# Building an interface on a VOC family protein

The target is a VOC family protein from Micrococcales, possibly a single domain of it, and the starting design is a 90-residue minibinder.

Target sequence: MSISSVPSSRTALLRDMHHVGYVVDDLEAAVAAAVRTTGAGPFFYSEHVQLGEVTSGGAPATFDHSSAIGQLGDTRVEFMVVHDSAPRTVSENMATPRTPALHHIAWAVDDWDLVVGTLEREGAPSYMQARFGTMHTSYHDATHLFGHHVEVHHRTPDFEAFFNMVRDASLHWDGSDSFRALAL

Starting design: MKVLYVELSEEEIEKDGYLVIDDKGLTKSKGYEKEEIPKDFIEALIEINKKLKDEKFLKEFAKNPKEYIEKKYGLNIPYEPFFIIYESRR

In silico complex, binder last:
């Protein structure tokens, strides 16, 4: 009987979940409900998020959405309103039969190419990649693996600083001023 | 009102440290000893925060905040600060 071994490289795997993403009809209403029921927050939001270098299938694309994110315990919750996209497959991949609905779980990863490549080999190629400033993200239909989509974020110092702010705003927070516009 | 959140570099001791500036000045500081943050840097942040209600200024400042501060105020900032600006509904 051989002793089984655990894979040695955890940076090549989807190890630590970062946040849960929901598709909703109204950001502020979703935030208010989350604050009332879970105590998540405060939430930081952008309407019509200014994405750069948006691609789908390696070709230029657009993805118009609004987003709010807030701390919930040791994780984060994101709400998204999807407005439009080109090609339509991007927004069609964000569609759910009903809203609000769980859409994706996001991971922060160190080895971007290895993780994205692994998802592709497992039958979940990226349908959208983009940047928000220096923060790089990729979306994958991994429903055959997990029952939900996967978002991959490249772990960079700027990514860490933004989410440090989100977490620190939640510490000893009294529930007021729960919906805060990012000035970008 | 605008709130200016500043996280200093990812270098060792400072990656968990931050400053929060609003209309009342420096309202929160974590992870820094008194002497670790130059007073003239804090004063520059307070002055800048008062200007952030001007959206044209905000957009220009956000392009390269460190460079703006260093040139405008004659400072040498040994950190790599990361800036987040958001609206508070006090």
């Amino acid at each position: 009987m051989s002793i089984s071994s655990v894979p040695s490289s955890r940076t090549a795997l989807l190890r630590d979940m970062h946040h849960v993403g929901y598709v909703v009809d109204d950001l502020e209403a979703a935030v208010a409900a989350a604050v009332r029921t879970t105590g998540a927050g405060p939430f930081f939001y952008s309407e019509h998020v200014q994405l750069g270098e948006v691609t789908s299938g390696g070709a230029p694309a657009t993805f118009d959405h609004s987003s709010a994110i807030g701390q919930l315990g040791d994780t984060r919750v994101e709400f998204m309103v999807v407005h439009d996209s080109a090609p339509r497959t991007v927004s069609e991949n964000m569609a759910t039969p009903r809203t609000p609905a769980l859409h994706h779980i996001a991971w922060a990863v160190d080895d971007w190419d290895l993780v994205v490549g692994t998802l592709e080999r497992e039958g979940a190629p990226s349908y959208m990649q983009a940047r928000f400033g220096t923060m790089h993200t990729s979306y994958h239909d991994a429903t055959h693996l997990f029952g939900h989509h996967v978002e991959v974020h490249h772990r960079t110092p700027d990514f860490e600083a933004f989410f440090n702010m989100v977490r620190d705003a939640s510490l000893h927070w009294d529930g007021s001023d729960s919906f805060r516009a990012l000035a970008l | 009102m605008k709130v200016l959140y500043v996280e200093l570099s990812e270098e060792e001791i400072e990656k968990d440290g931050y400053l929060v500036i609003d209309d009342k000045g420096l309202t929160k500081s974590k992870g820094y000893e008194k002497e670790e943050i130059p007073k003239d840097f804090i004063e520059a942040l307070i002055e800048i925060n008062k200007k952030l209600k001007d959206e044209k200024f905000l957009k220009e400042f956000a392009k390269n905040p460190k460079e703006y501060i260093e040139k405008k105020y004659g400072l040498n900032i040994p950190y790599e600060p990361f800036f987040i600006i958001y609206e508070s509904r006090r």

The binder's fourth strand pairs with the target's backbone, I85 bonding to target A183 and E87 to target A181. Along that strand, F82 and I84 rest against a target helix, Y86 nestles among target F44, M165, R180 and L182, and S88 and R89 hydrogen-bond to target D177. Binder Y5, E7 and Y18 cover more of the helix, while L58 meets target A183.

All structures and binding changes here are computed by a model, not measured. Each step makes substitutions in the parent, the best binder so far, and is compared with it.

## The outskirts of the interface

What happens with L8I and S9F?

Prediction: Affinity rises, and this design becomes the parent. Both positions lie in the first strand and have no steady target contact before or after, so contacts do not explain the gain.

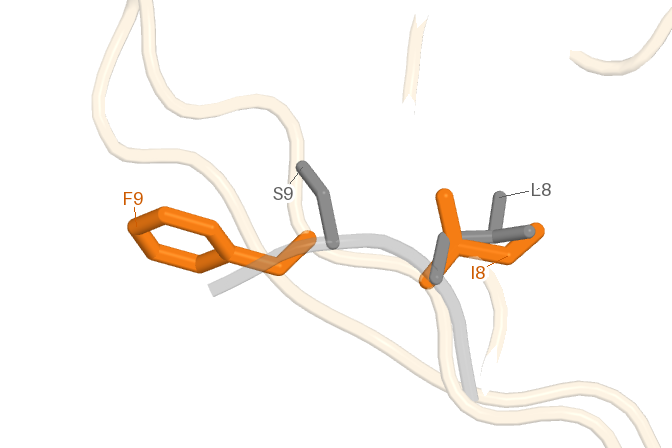
L8I and S9F, with no target residue near enough to draw; close-ups show old side chains in gray, new ones in orange and target residues in blue. Throughout, dashed lines are the polar contacts of just the one model drawn; the text goes by what most predictions agree on, which may be fewer bonds.

What do E10N, K39E and P81A do?

Prediction: The effect is positive, and all three carry forward. These positions, in a loop, the first helix and the fourth strand, make no lasting target contact either way. Elsewhere, binder Y18 gains a hydrogen bond and K28 a salt bridge, both to target D168, perhaps through a subtle change in seating.

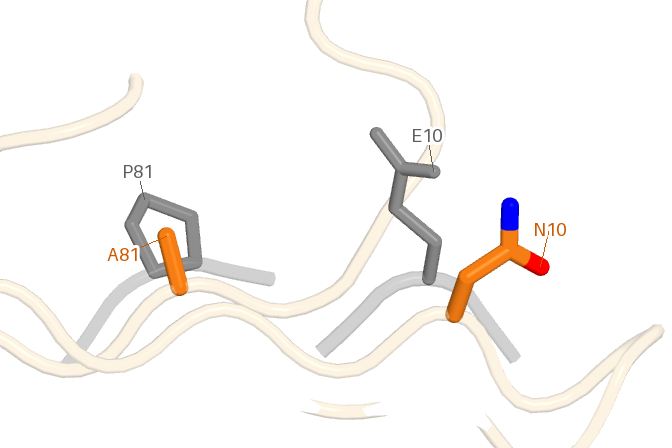
E10N and P81A, with no target residue in drawing range.

## The fourth strand and its neighbors

How do Y18K and E87K fare?

Prediction: Affinity falls sharply. In the parent, Y18 extends from the second strand to pack and hydrogen-bond against target D168, and E87 pairs with target A181. The variant has no reliable pose, so whether either lysine keeps those interactions is unknown.

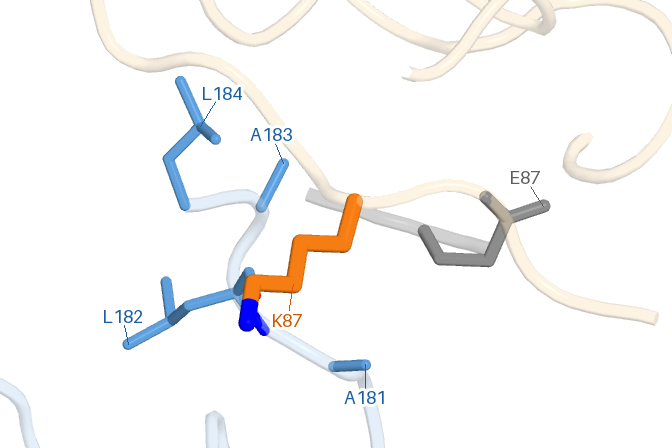
E87K overlaid on the parent's pose, beside target A181, L182, A183 and L184.

What about K30R, F82K and S88K?

Prediction: The trio is expected to reduce affinity. R30, in the third strand, only grazes target L171. K82 forms a salt bridge with target D158 but loses the phenyl ring's contact with P157. K88 gives up serine's hydrogen bond to target D177 and brings positive charge near target R180, a repulsion that may contribute.

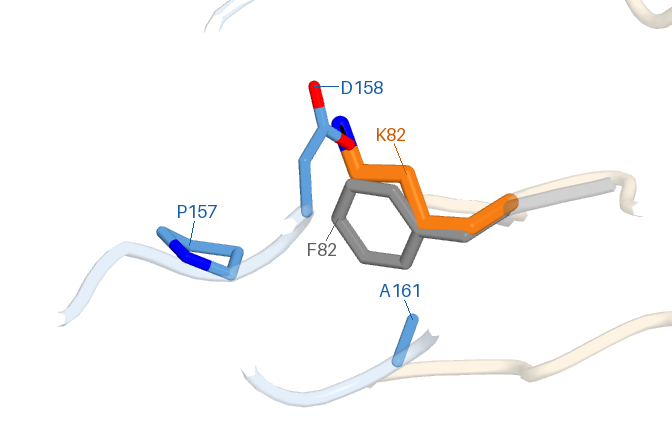
F82K beside target P157, D158 and A161.

Do E11I, E14G and T27I change anything?

Prediction: Affinity is essentially unchanged, and the parent stays. Neither the two loop positions nor position 27 in the third strand engages the target steadily, with old or new side chains.

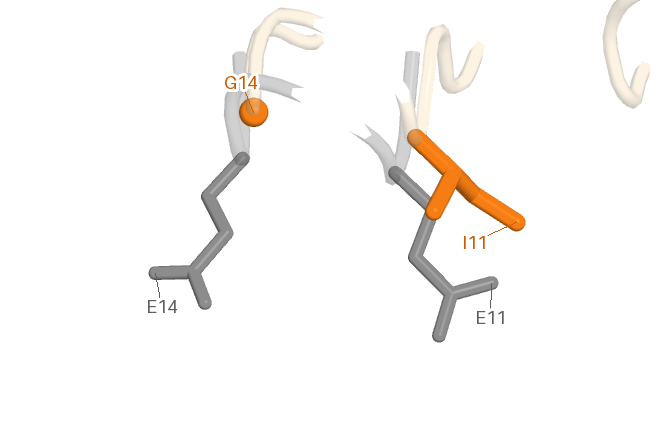
E11I and E14G, with no target residue close enough to show.

What follows from L58V and F82W?

Prediction: The effect is neutral, so neither is kept. Valine in the second helix brushes target A183, as leucine does in the parent. Tryptophan preserves packing on target P157, D158 and A161, and adds a hydrogen bond to D158. Meanwhile, binder Y18 and K28 lose their polar links to target D168, possibly offsetting that bond.

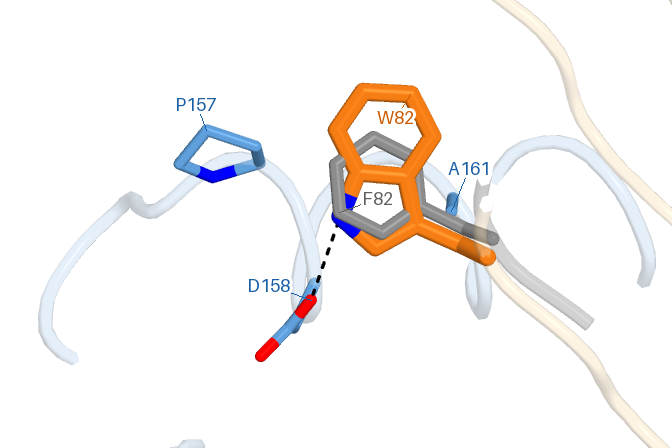
F82W beside target P157, D158 and A161.

How does the binder respond to K28E, L58V and E87Q?

Prediction: The set is predicted to diminish binding. Reversing the charge at 28 removes the salt bridge to target D168, a plausible cost. Binder Y18 loses its hydrogen bond there, though Y5 gains one, and binder R90 approaches the like-charged target R180. Q87 keeps the backbone bond to target A181, and V58 remains peripheral.

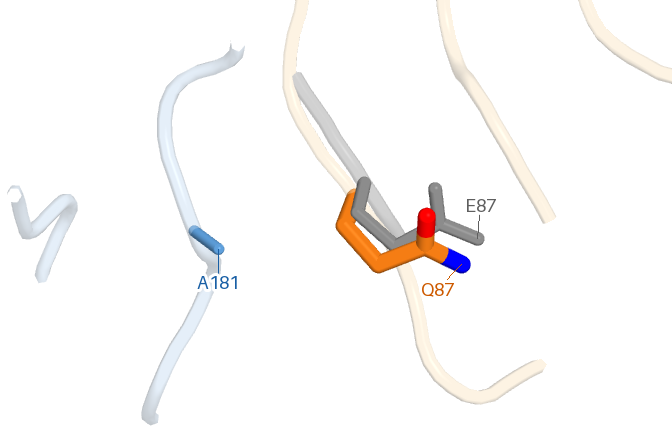
E87Q next to target A181.

## Around target M165 and L182

What comes of V20T, L58N and Y86L?

Prediction: Affinity drops steeply, and no trustworthy pose emerges. In the parent, V20 of the second strand and L58 only skim the target, whereas Y86 packs against target F44, M165, R180 and L182. Leucine may fill that space poorly, although the two polar substitutions could also disturb the binder's fold.

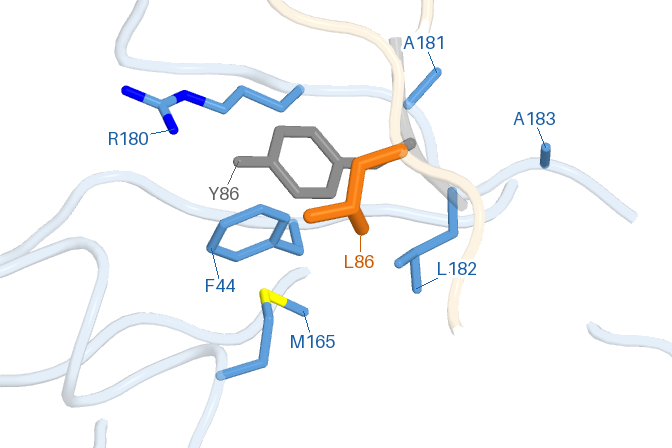
Y86L overlaid on the parent's pose, among target F44, M165 and R180 to A183.

And L58F, Y86M and R90Y?

Prediction: The effect is strongly negative, again without a dependable pose. Flexible methionine may be a poor stand-in for tyrosine's flat ring. However, aromatics also replace L58 and the terminal R90, which lightly touches target S176 and D177, so the cause is uncertain.

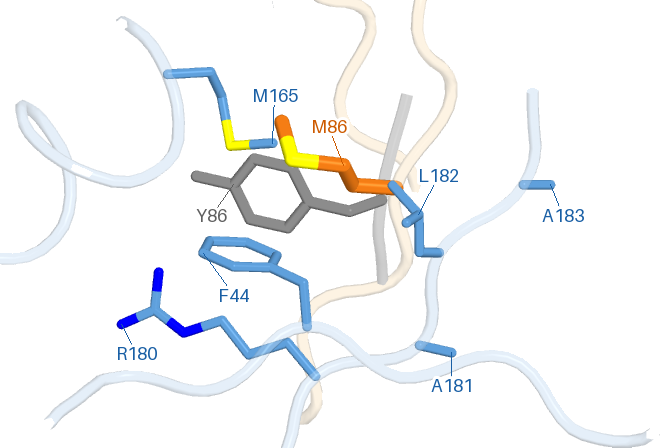
Y86M among target F44, M165 and R180 to A183.

## Along the target's helix and strand

Where do F82M and E87K lead?

Prediction: Affinity falls. M82 keeps contact with target P157 and A161 but loses D158, suggesting that a ring covers this patch better. K87 retains the backbone bond to target A181. The larger loss when E87K accompanies Y18K hints that Y18 matters, though neither is tested alone.

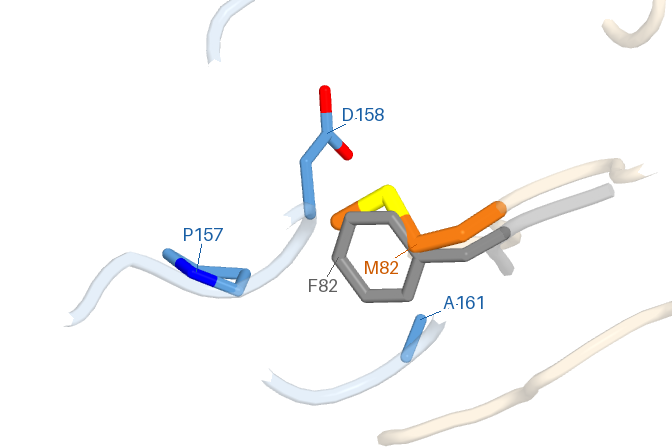
F82M beside target P157, D158 and A161.

What is the result of E7Y, E80Y and S88N?

Prediction: These substitutions are expected to reduce affinity. Y80 makes new hydrogen bonds to target D158, and N88 switches hydrogen-bond partner from target D177 to R180. Against that, Y7 loses glutamate's packing and hydrogen bond with target N164, and binder F82 slips off target P157. The new bonds apparently fail to compensate.

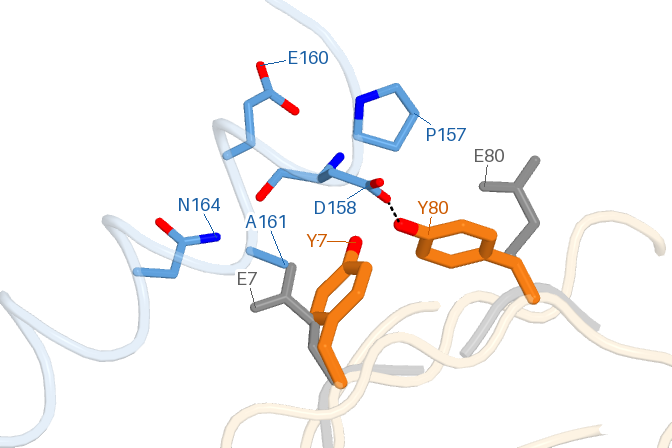
E7Y and E80Y with target P157, D158, E160, A161 and N164.

How do I85V, Y86F and E87G play out?

Prediction: Affinity plunges, and the model finds no convincing pose. These substitutions span the stretch that pairs with target A181 and A183. Valine trims the side chain resting on A183, phenylalanine lacks tyrosine's hydroxyl, and glycine may loosen the strand.

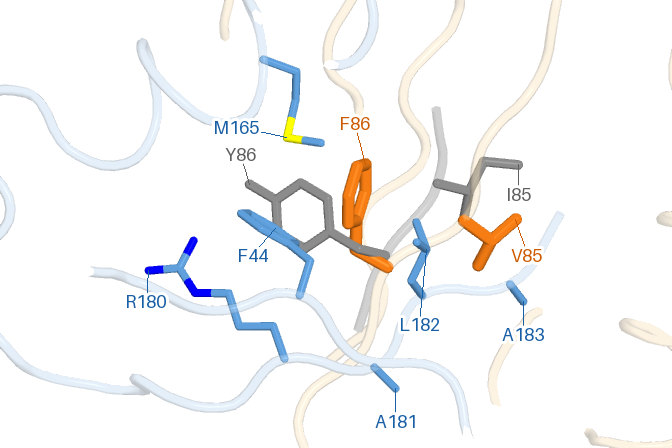
I85V and Y86F with target F44, M165 and R180 to A183.

What about K28M, L58Q and Y86F?

Prediction: The combination is predicted to diminish binding greatly. F86 packs on the same four target residues as tyrosine, and Q58 still grazes target A183. M28 cannot form the salt bridge to target D168, whose hydrogen bond passes from binder Y18 to Y5. These changes do not readily explain so large a loss; the missing hydroxyl may matter, but it is never isolated.

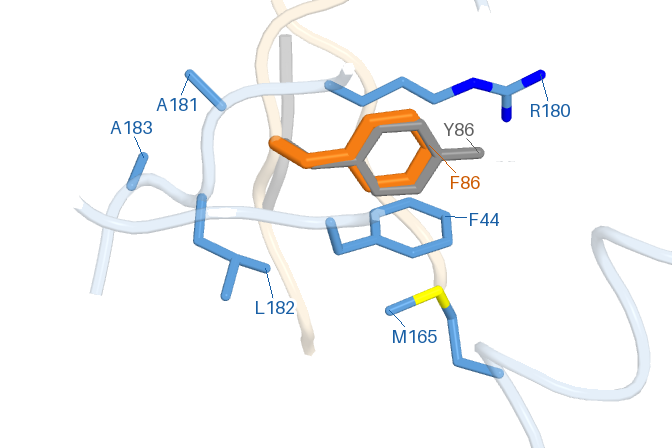
Y86F among target F44, M165 and R180 to A183.

## The first strand and its loop

What do E11I, I13E and E14G do together?

Prediction: They are expected to enhance affinity, giving a new parent. None of these loop residues contacts the target steadily, before or after, but binder F9 now packs on target A161. Since E11I and E14G are neutral alongside T27I, I13E may be what helps, perhaps by reshaping the loop.

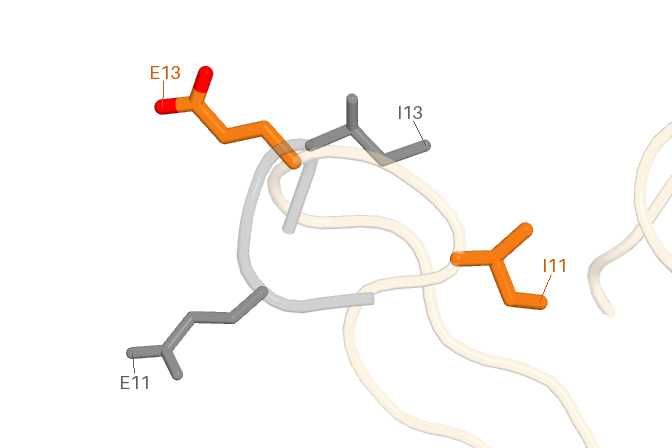
E11I, I13E and the previous binder overlaid on the new pose, with no target residue near enough to draw.

What happens with Y5T and R90F?

Prediction: The effect is heavily negative, with no reliable pose. Threonine may be too short to reproduce Y5's packing on target M165. Phenylalanine also replaces the charged R90 near target D177, so either substitution could be responsible.

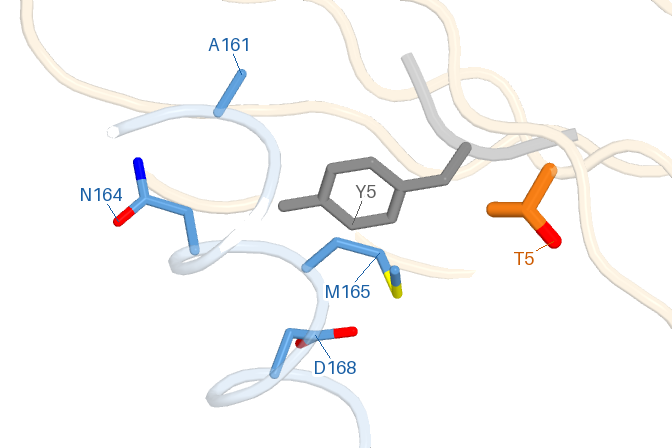
Y5T overlaid on the parent's pose, beside target A161, N164, M165 and D168.

## What this target wants

The best design carries L8I, S9F, E10N, E11I, I13E, E14G, K39E and P81A. Its modelled interface is confident, and its predicted affinity is far above the starting design's.

Final design: MKVLYVEIFNIEEGKDGYLVIDDKGLTKSKGYEKEEIPEDFIEALIEINKKLKDEKFLKEFAKNPKEYIEKKYGLNIPYEAFFIIYESRR

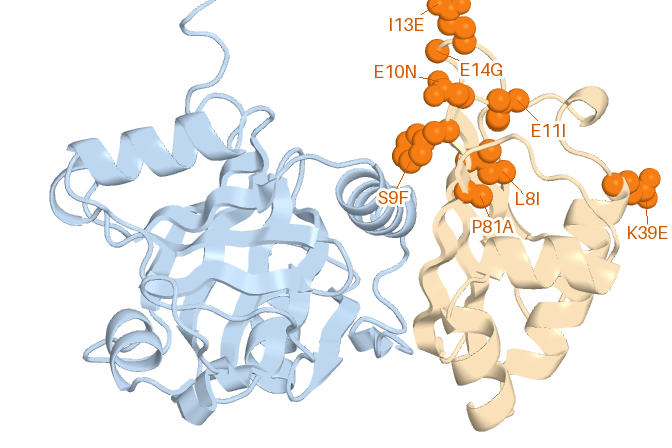
The final complex, with the target pale blue, the binder pale orange and side chains that differ from the start as orange spheres.

The predictions favor preserving the strand pairing at binder positions 85 and 87, with Y5, I84 and Y86 packed around target M165. They favor aromatics at binder 9 and 82 over target P157 and A161. The preferred polar partners are binder E7 for target N164, Y18 and K28 for target D168, and S88 and the R89 backbone for target D177.

The models argue against replacing binder Y86, shrinking Y5, removing K28's positive charge or placing lysine at 88 near target R180. Because substitutions always come in groups, these preferences are inferences. Extra hydrogen bonds do not guarantee a predicted gain, and every improvement here comes from positions that start without steady target contact.